User: The target is a Streptomyces hydrogenase maturation protease: MPTRTRIAVIGVGNEFRRDDGVALAVLARLRERAADRPLPTGTVLATCDGDPARLIGSWEGADLAVVVDAAHAHPVRPGRVHRLALDADALDRPRTTSSHGLGLGEAVELARVLGRLPRCLVVYAVEGADSAWGTGLSPSVEAVVEPLAESVEEEIVRHRSAVARAGEE

The starting minibinder is: SERLTLEEFQEYKLELRFYAERVFGGALRGDLRVAGRYERKFRRVVRRYARRYGELARQAGAVVYRFHRDQYAAQ

Structure prediction before any mutation:
């Protein structure tokens, strides 16, 4: 029988900084949807503030880590979603923050040095319009919460399907 | 050598970040004396951790240094 797949879904953000709470909203929506349609066994949902050690602790040992985060770009297009997928080969290469603008490159490189990488990493970054103190998402960012929750669910299903197919070979 | 726990790593990273920010902040302002002073402090922290954790500490230190350098270069 194939080994149980371990999946970590990690929301990085701060609910008290307006659009910097978008990832937390996505995870909250995922939890609500899971009440009706449970996520596959072995899926753990976690949140963190973006500290590299906490982030690494959340994804360590995972076959798939899906990270949702807020991004800041210039010019900003609020609600625009970036997706970056890194398999094991891509994760072994050094990365820079200047190349990607996502802010997770340091955590990935430190995880590589520490021997604590996930097998595969997918990052969704949502551009925010407003990171002032306060709660609540801007309308354009709020509008992506549901579609992004669906995208994360699809990511998980796709990964488990690929693992099941590989195990049959 | 002894494995660095994630808690110990967090402490190490925070100390390294403090000095790295001042290295590259000083360099951006053209204050090479300040940048040089904090670079020596950064290296001292790395050496301190490397005595206990070996090459792992040196490699992690290099990552922190590179990412702060590159972050400031992009400004």
């Amino acid at each position: 029988m194939p080994t149980r797949t371990r999946i970590a879904v990690i929301g990085v953000g701060n609910e008290f900084r307006r659009d910097d709470g978008v990832a937390l909203a996505v995870l909250a929506r995922l939890r609500e949807r899971a009440a009706d349609r449970p996520l596959p066994t072995g899926t753990v949902l976690a949140t963190c503030d973006g500290d590299p050690a906490r982030l690494i602790g959340s994804w360590e040992g995972a076959d798939l880590a899906v990270v949702v985060d807020a991004a800041h770009a210039h010019p900003v297009r609020p609600g625009r979603v970036h997706r970056l997928a890194l398999d094991a080969d891509a994760l072994d290469r050094p990365r820079t923050t200047s190349s990607h603008g996502l802010g997770l490159g340091e955590a990935v490189e430190l995880a590589r040095v520490l021997g604590r990488l996930p097998r595969c990493l997918v990052v969704y970054a949502v551009e925010g319009a407003d990171s002032a103190w306060g709660t609540g998402l801007s309308p354009s960012v709020e509008a992506v919460v549901e579609p992004l929750a669906e995208s994360v669910e699809e990511e998980i299903v796709r990964h488990r399907s690929a693992v099941a197919r590989a195990g049959e070979e | 050598s002894e494995r660095l726990t994630l808690e110990e790593f967090q402490e190490y990273k925070l100390e390294l970040r403090f000095y790295a920010e001042r290295v590259f902040g000083g360099a951006l302002r053209g204050d090479l004396r300040v940048a040089g002073r904090y670079e020596r402090k950064f290296r001292r922290v790395v050496r301190r951790y490397a005595r206990r954790y070996g090459e792992l500490a040196r490699q992690a230190g290099a990552v922190v240094y590179r990412f702060h350098r590159d972050q400031y270069a992009a400004q």

Where do they meet?

Advisor: Binder helices 1 and 3 cover a largely helical patch, where the target's nonpolar Ala53, Ile56, Leu110, Val113 and Leu114 lie beside its charged Glu106, Glu109 and Arg116. All structures and binding outcomes here are a model's in silico predictions, not measurements.

User: What does Phe67Arg do to the starting design?

Advisor: Computed binding goes down sharply. The helix 3 phenylalanine rests against target Thr96, Thr97, Gly105, Glu106 and Glu109, while the mutant has no reliable placement. Despite the nearby acids, a positive charge seems a poor replacement for the ring.

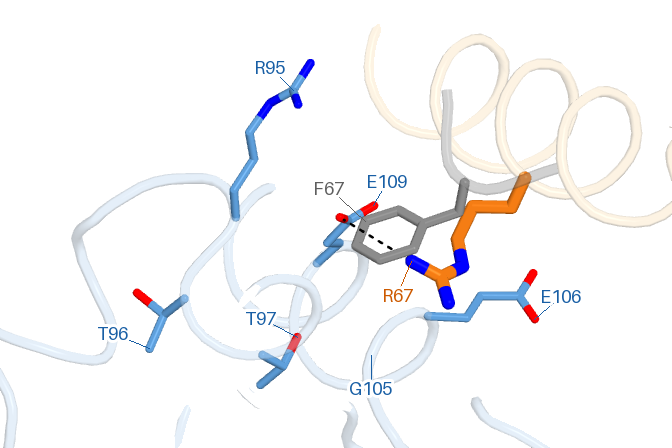
Phe67Arg near target Thr96, Thr97, Gly105, Glu106 and Glu109, with the old side chain gray, the new one orange and target residues blue. Here and below, any dashes link polar atoms that lie close in one sampled model; the text counts only contacts that most of the models share.

User: What about Arg3Pro with Gln59Ala?

Advisor: The pair badly underperforms in silico, leaving the binder's position uncertain. Loop residue Arg3 normally forms a salt bridge with target Glu60, and Gln59 in helix 3 touches target Val113. Either substitution, or both, could be responsible.

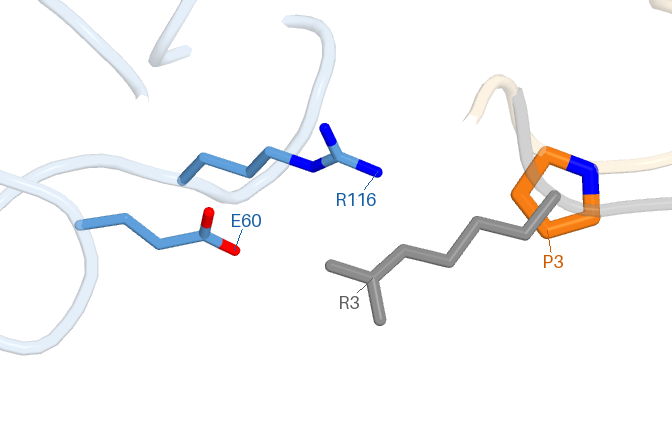
Arg3Pro beside target Glu60 and Arg116.

User: And Gln59Tyr alone?

Advisor: Computed binding falls steeply, and no convincing complex emerges. The bulky ring may not fit where glutamine meets target Val113.

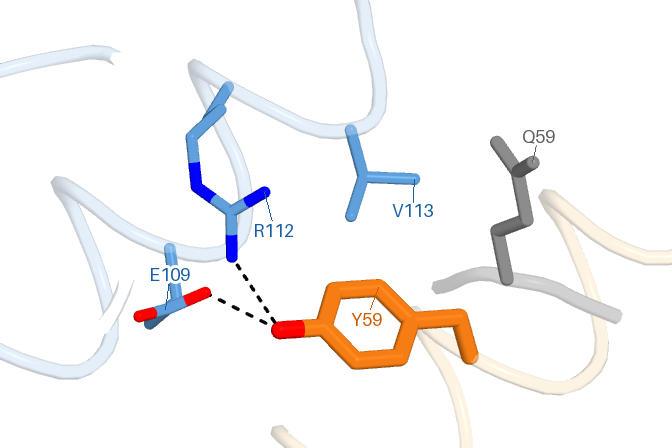
Gln59Tyr near target Glu109, Arg112 and Val113.

User: How does Gln10Arg fare?

Advisor: It outperforms the start in silico and becomes the working design. Both side chains reach from helix 1 to target Ala53, and arginine also brings its charge near the target's positive Arg54. Those contacts do not explain the gain.

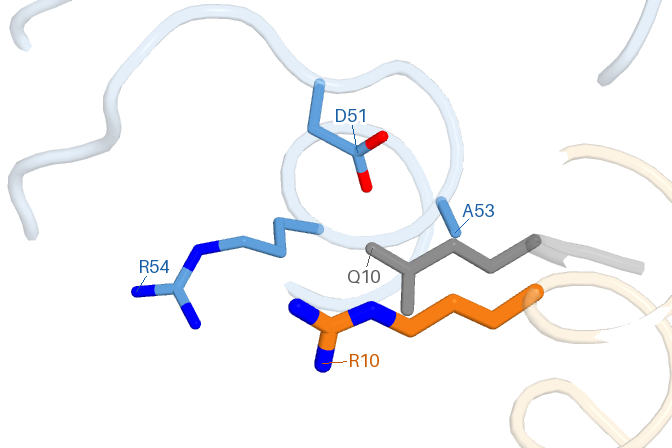
Gln10Arg with target Asp51, Ala53 and Arg54.

User: Suppose Gly36Arg and Gln71Tyr are added together?

Advisor: Computed binding goes up, and both join the working design. Gln71 has no lasting target contact, whereas Tyr71 and its helix 3 neighbor His68 now lie against target Leu102. Binder Arg3 loses its salt bridge to target Glu60. Position 36, in helix 2, stays out of the interface. Covering the leucine may help, as may replacing a flexible glycine in a helix, but the effects cannot be separated.

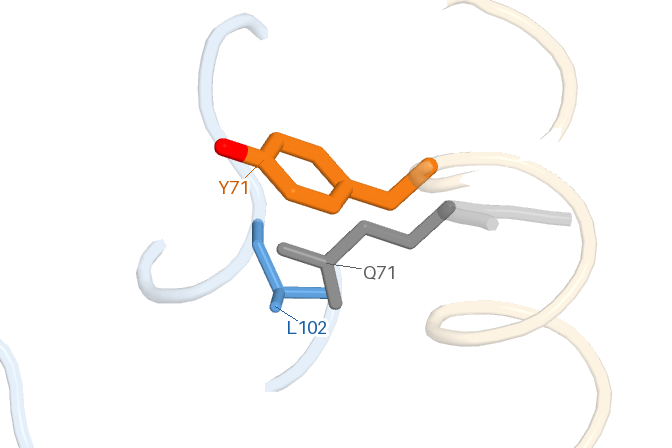
Gln71Tyr beside target Leu102.

User: What happens with Arg10Leu?

Advisor: This mutant underperforms the working design in silico, so Arg10 stays. Leucine still touches target Ala53 and removes the like-charge pairing with target Arg54. Arginine's reach or charge apparently outweighs any repulsion, perhaps because target Asp51 is nearby.

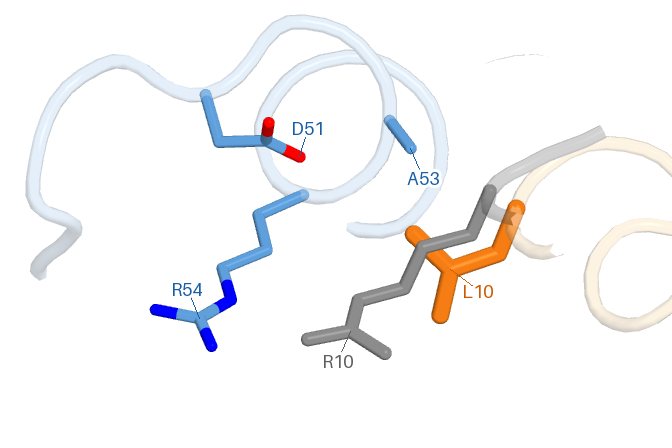
Arg10Leu with target Asp51, Ala53 and Arg54.

User: And Thr5Gln?

Advisor: Computed binding drops a long way, with no dependable bound arrangement. This loop threonine only grazes target Arg116, too little to explain the loss. Threonine often caps the start of a helix, so it might stabilize helix 1.

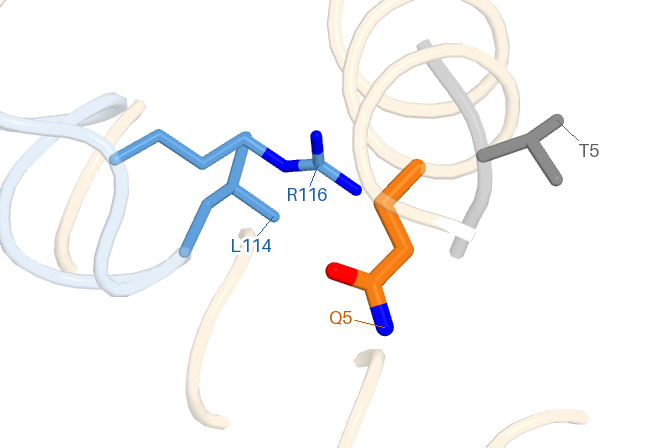
Thr5Gln laid onto the earlier design's pose, near target Leu114 and Arg116.

User: How does Phe67Leu compare?

Advisor: It underperforms by a wide margin in silico. Leucine keeps contact with target Glu106 and Glu109 but loses Gly105, while binder Arg3 no longer sits near target Arg116. A flat ring probably covers the exposed backbone at that glycine better than a branched side chain.

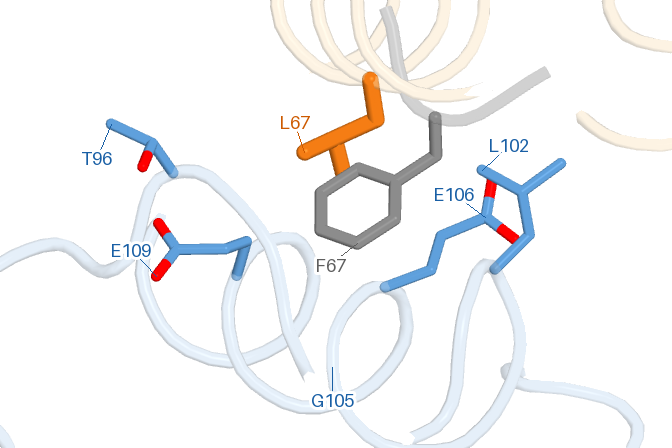
Phe67Leu facing target Gly105, Glu106 and Glu109.

User: What does Lys13Tyr do?

Advisor: Computed binding rises, and the working design takes on Tyr13. The helix 1 lysine lies against target Glu106 and Leu110, forming a salt bridge to the glutamate. Tyrosine keeps both neighbors, trades the bridge for a hydrogen bond and also meets target Pro52. Fuller packing plausibly repays the lost charge pair.

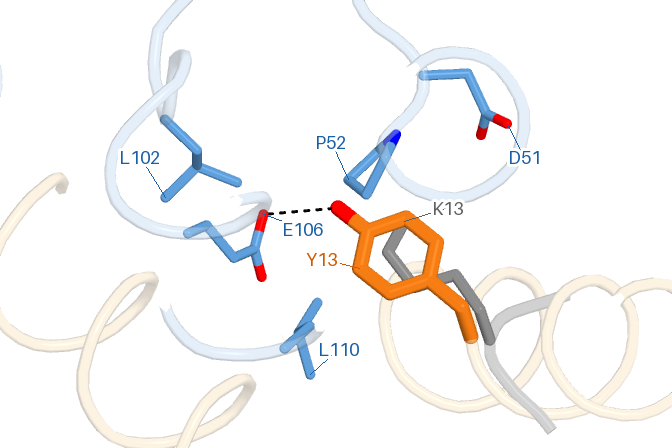
Lys13Tyr among target Pro52, Glu106 and Leu110.

User: What about Phe67Tyr?

Advisor: Computed binding holds about level, so Phe67 remains. Either ring covers target Gly105, Glu106 and Glu109, supporting the idea that this spot favors an aromatic face.

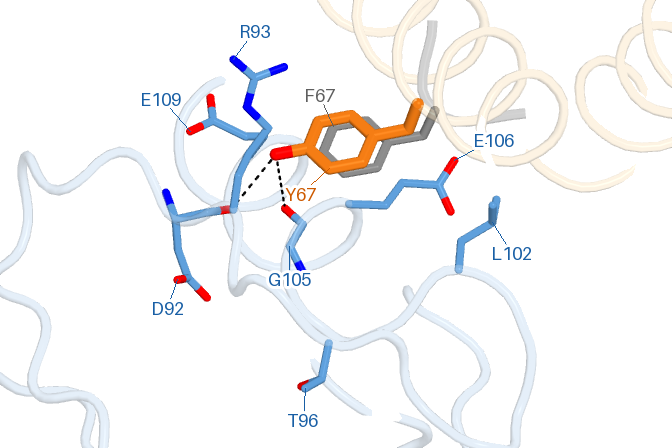
Phe67Tyr facing target Gly105, Glu106 and Glu109.

User: And His68Asn?

Advisor: It roughly matches the working design in silico and is not adopted. Asparagine touches target Leu102 as histidine does, so this contact seems not to require a ring.

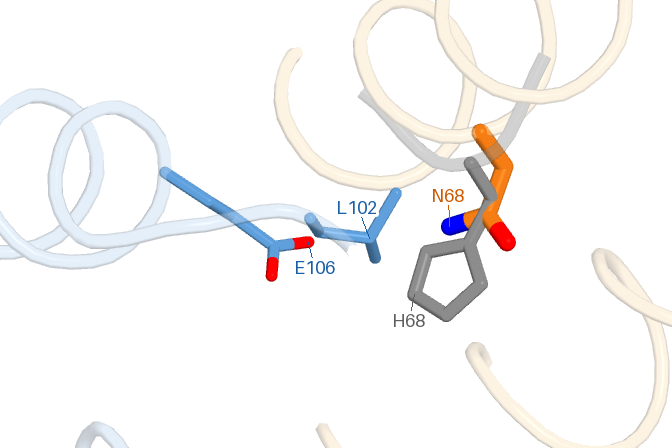
His68Asn near target Leu102 and Glu106.

User: How does Tyr13Phe fare?

Advisor: Computed binding is essentially unchanged, and Tyr13 stays. Phenylalanine loses the hydrogen bond to target Glu106 but still nestles against that residue, Pro52 and Leu110. This suggests that the ring, more than the hydroxyl, gives tyrosine its advantage over lysine.

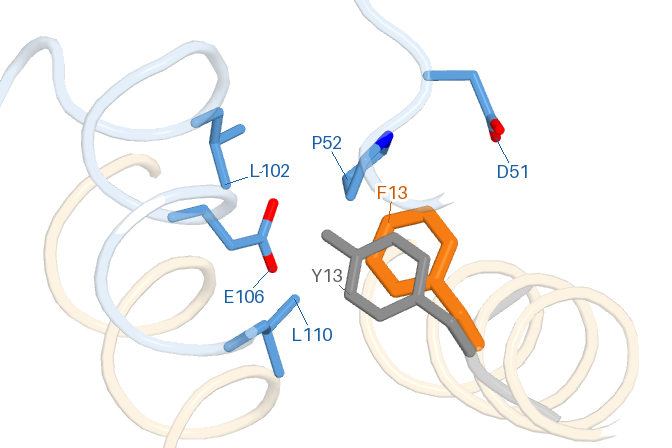
Tyr13Phe among target Pro52, Glu106 and Leu110.

User: What happens with Val23Ala?

Advisor: There is little change in computed binding, so valine is kept. Neither side chain at this helix 1 position consistently reaches the target.

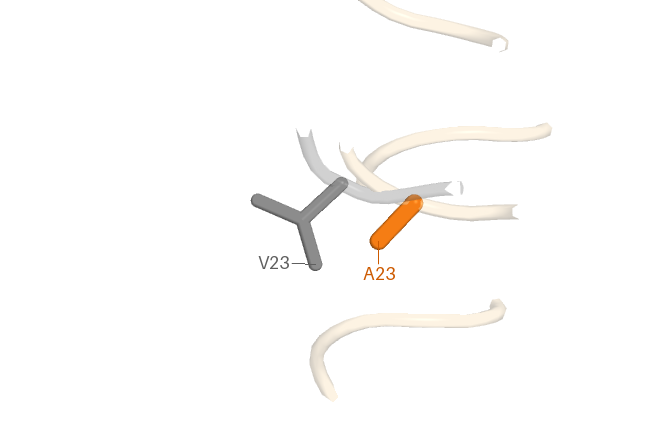
Val23Ala, with no target residue close enough to draw.

User: And Phe9Tyr?

Advisor: Computed binding goes down heavily. Tyrosine keeps the helix 1 phenylalanine's contacts with target Ala53, Leu110 and Leu114 and adds Ile56, while binder Arg66 gains a salt bridge to target Glu109. The extra contacts may be outweighed by the cost of burying a hydroxyl among nonpolar side chains.

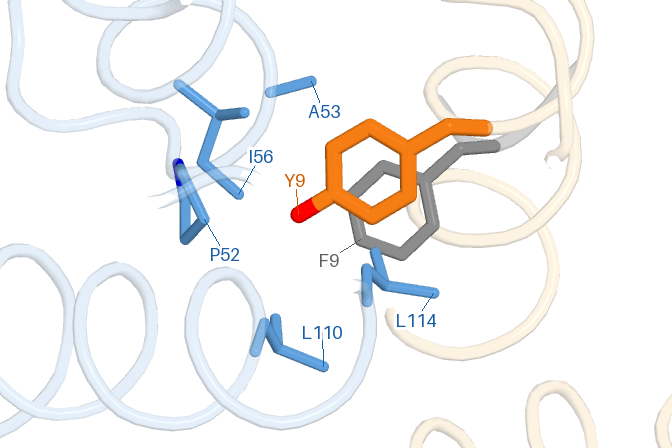
Phe9Tyr among target Ala53, Ile56, Leu110 and Leu114.

User: What about Val63Leu with His68Asn?

Advisor: Together they underperform in silico. In helix 3, Leu63 adds target Val113 to valine's contacts with Glu109 and Leu110, while Asn68 only brushes target Leu102 and Glu106. Since His68Asn alone is neutral, the leucine or the combination is the likely cause, perhaps by nudging the helix outward.

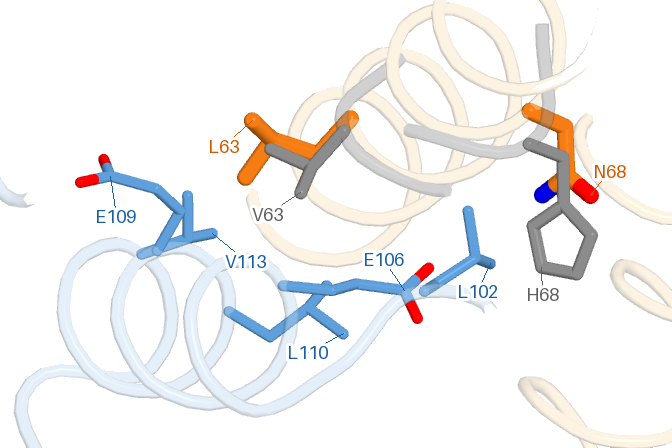
Val63Leu and His68Asn near target Leu102, Glu106, Glu109, Leu110 and Val113.

User: How do Leu56Val and Arg66Lys fare together?

Advisor: Computed binding stays about the same, and neither helix 3 substitution is kept. Leu56 rests on target Leu114, whereas the shorter valine only skims it and Val113. Arg66 has no stable target partner, and lysine sits near the target's like-charged Arg93. Both positions appear tolerant of these conservative changes, at least as a pair.

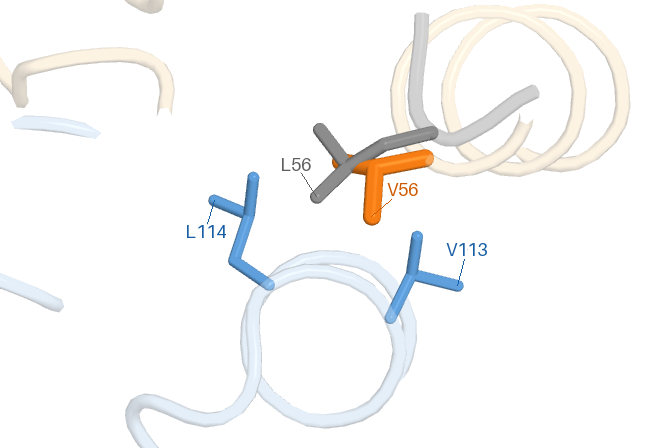
Leu56Val beside target Val113 and Leu114.

User: Which design ranks highest overall?

Advisor: The one carrying Gln10Arg, Lys13Tyr, Gly36Arg and Gln71Tyr, which far outperforms the start in silico and has a confidently predicted interface: SERLTLEEFREYYLELRFYAERVFGGALRGDLRVARRYERKFRRVVRRYARRYGELARQAGAVVYRFHRDYYAAQ

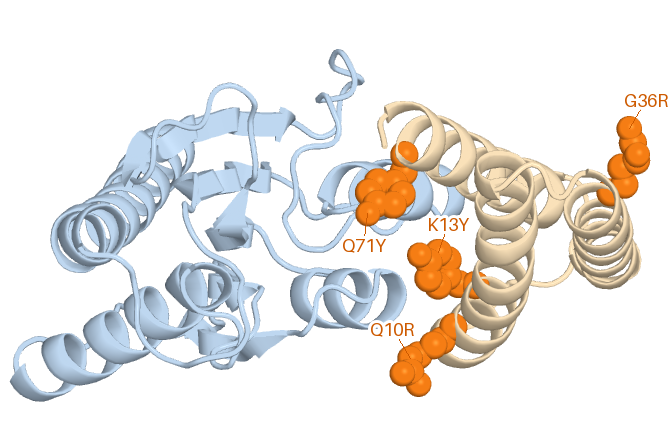
The final complex, with the target pale blue, the binder pale orange and side chains that differ from the start as orange spheres.

User: So what does this target want from a binder?

Advisor: The predictions favor an aromatic core on the binder. Position 9 suits phenylalanine, against target Ala53, Leu110 and Leu114. Either phenylalanine or tyrosine serves at 13, against target Pro52, Glu106 and Leu110, and at 67, over target Gly105. Between them, the binder's compact Val63 and Val64 meet target Leu110.

At the rim, the predictions favor arginine at 10, which forms a salt bridge with target Asp51 in the final model. Binder Tyr71 extends the interface to target Leu102, though its benefit is seen only together with Arg36, and the backbone of binder Leu4 hydrogen bonds to target Arg116.

They argue against a hydroxyl on the ring at 9, arginine or leucine at 67, leucine at 10, tyrosine at 59 and probably extra bulk at 63. They also favor leaving the binder's opening loop intact, especially Thr5, whose light contact understates its predicted importance.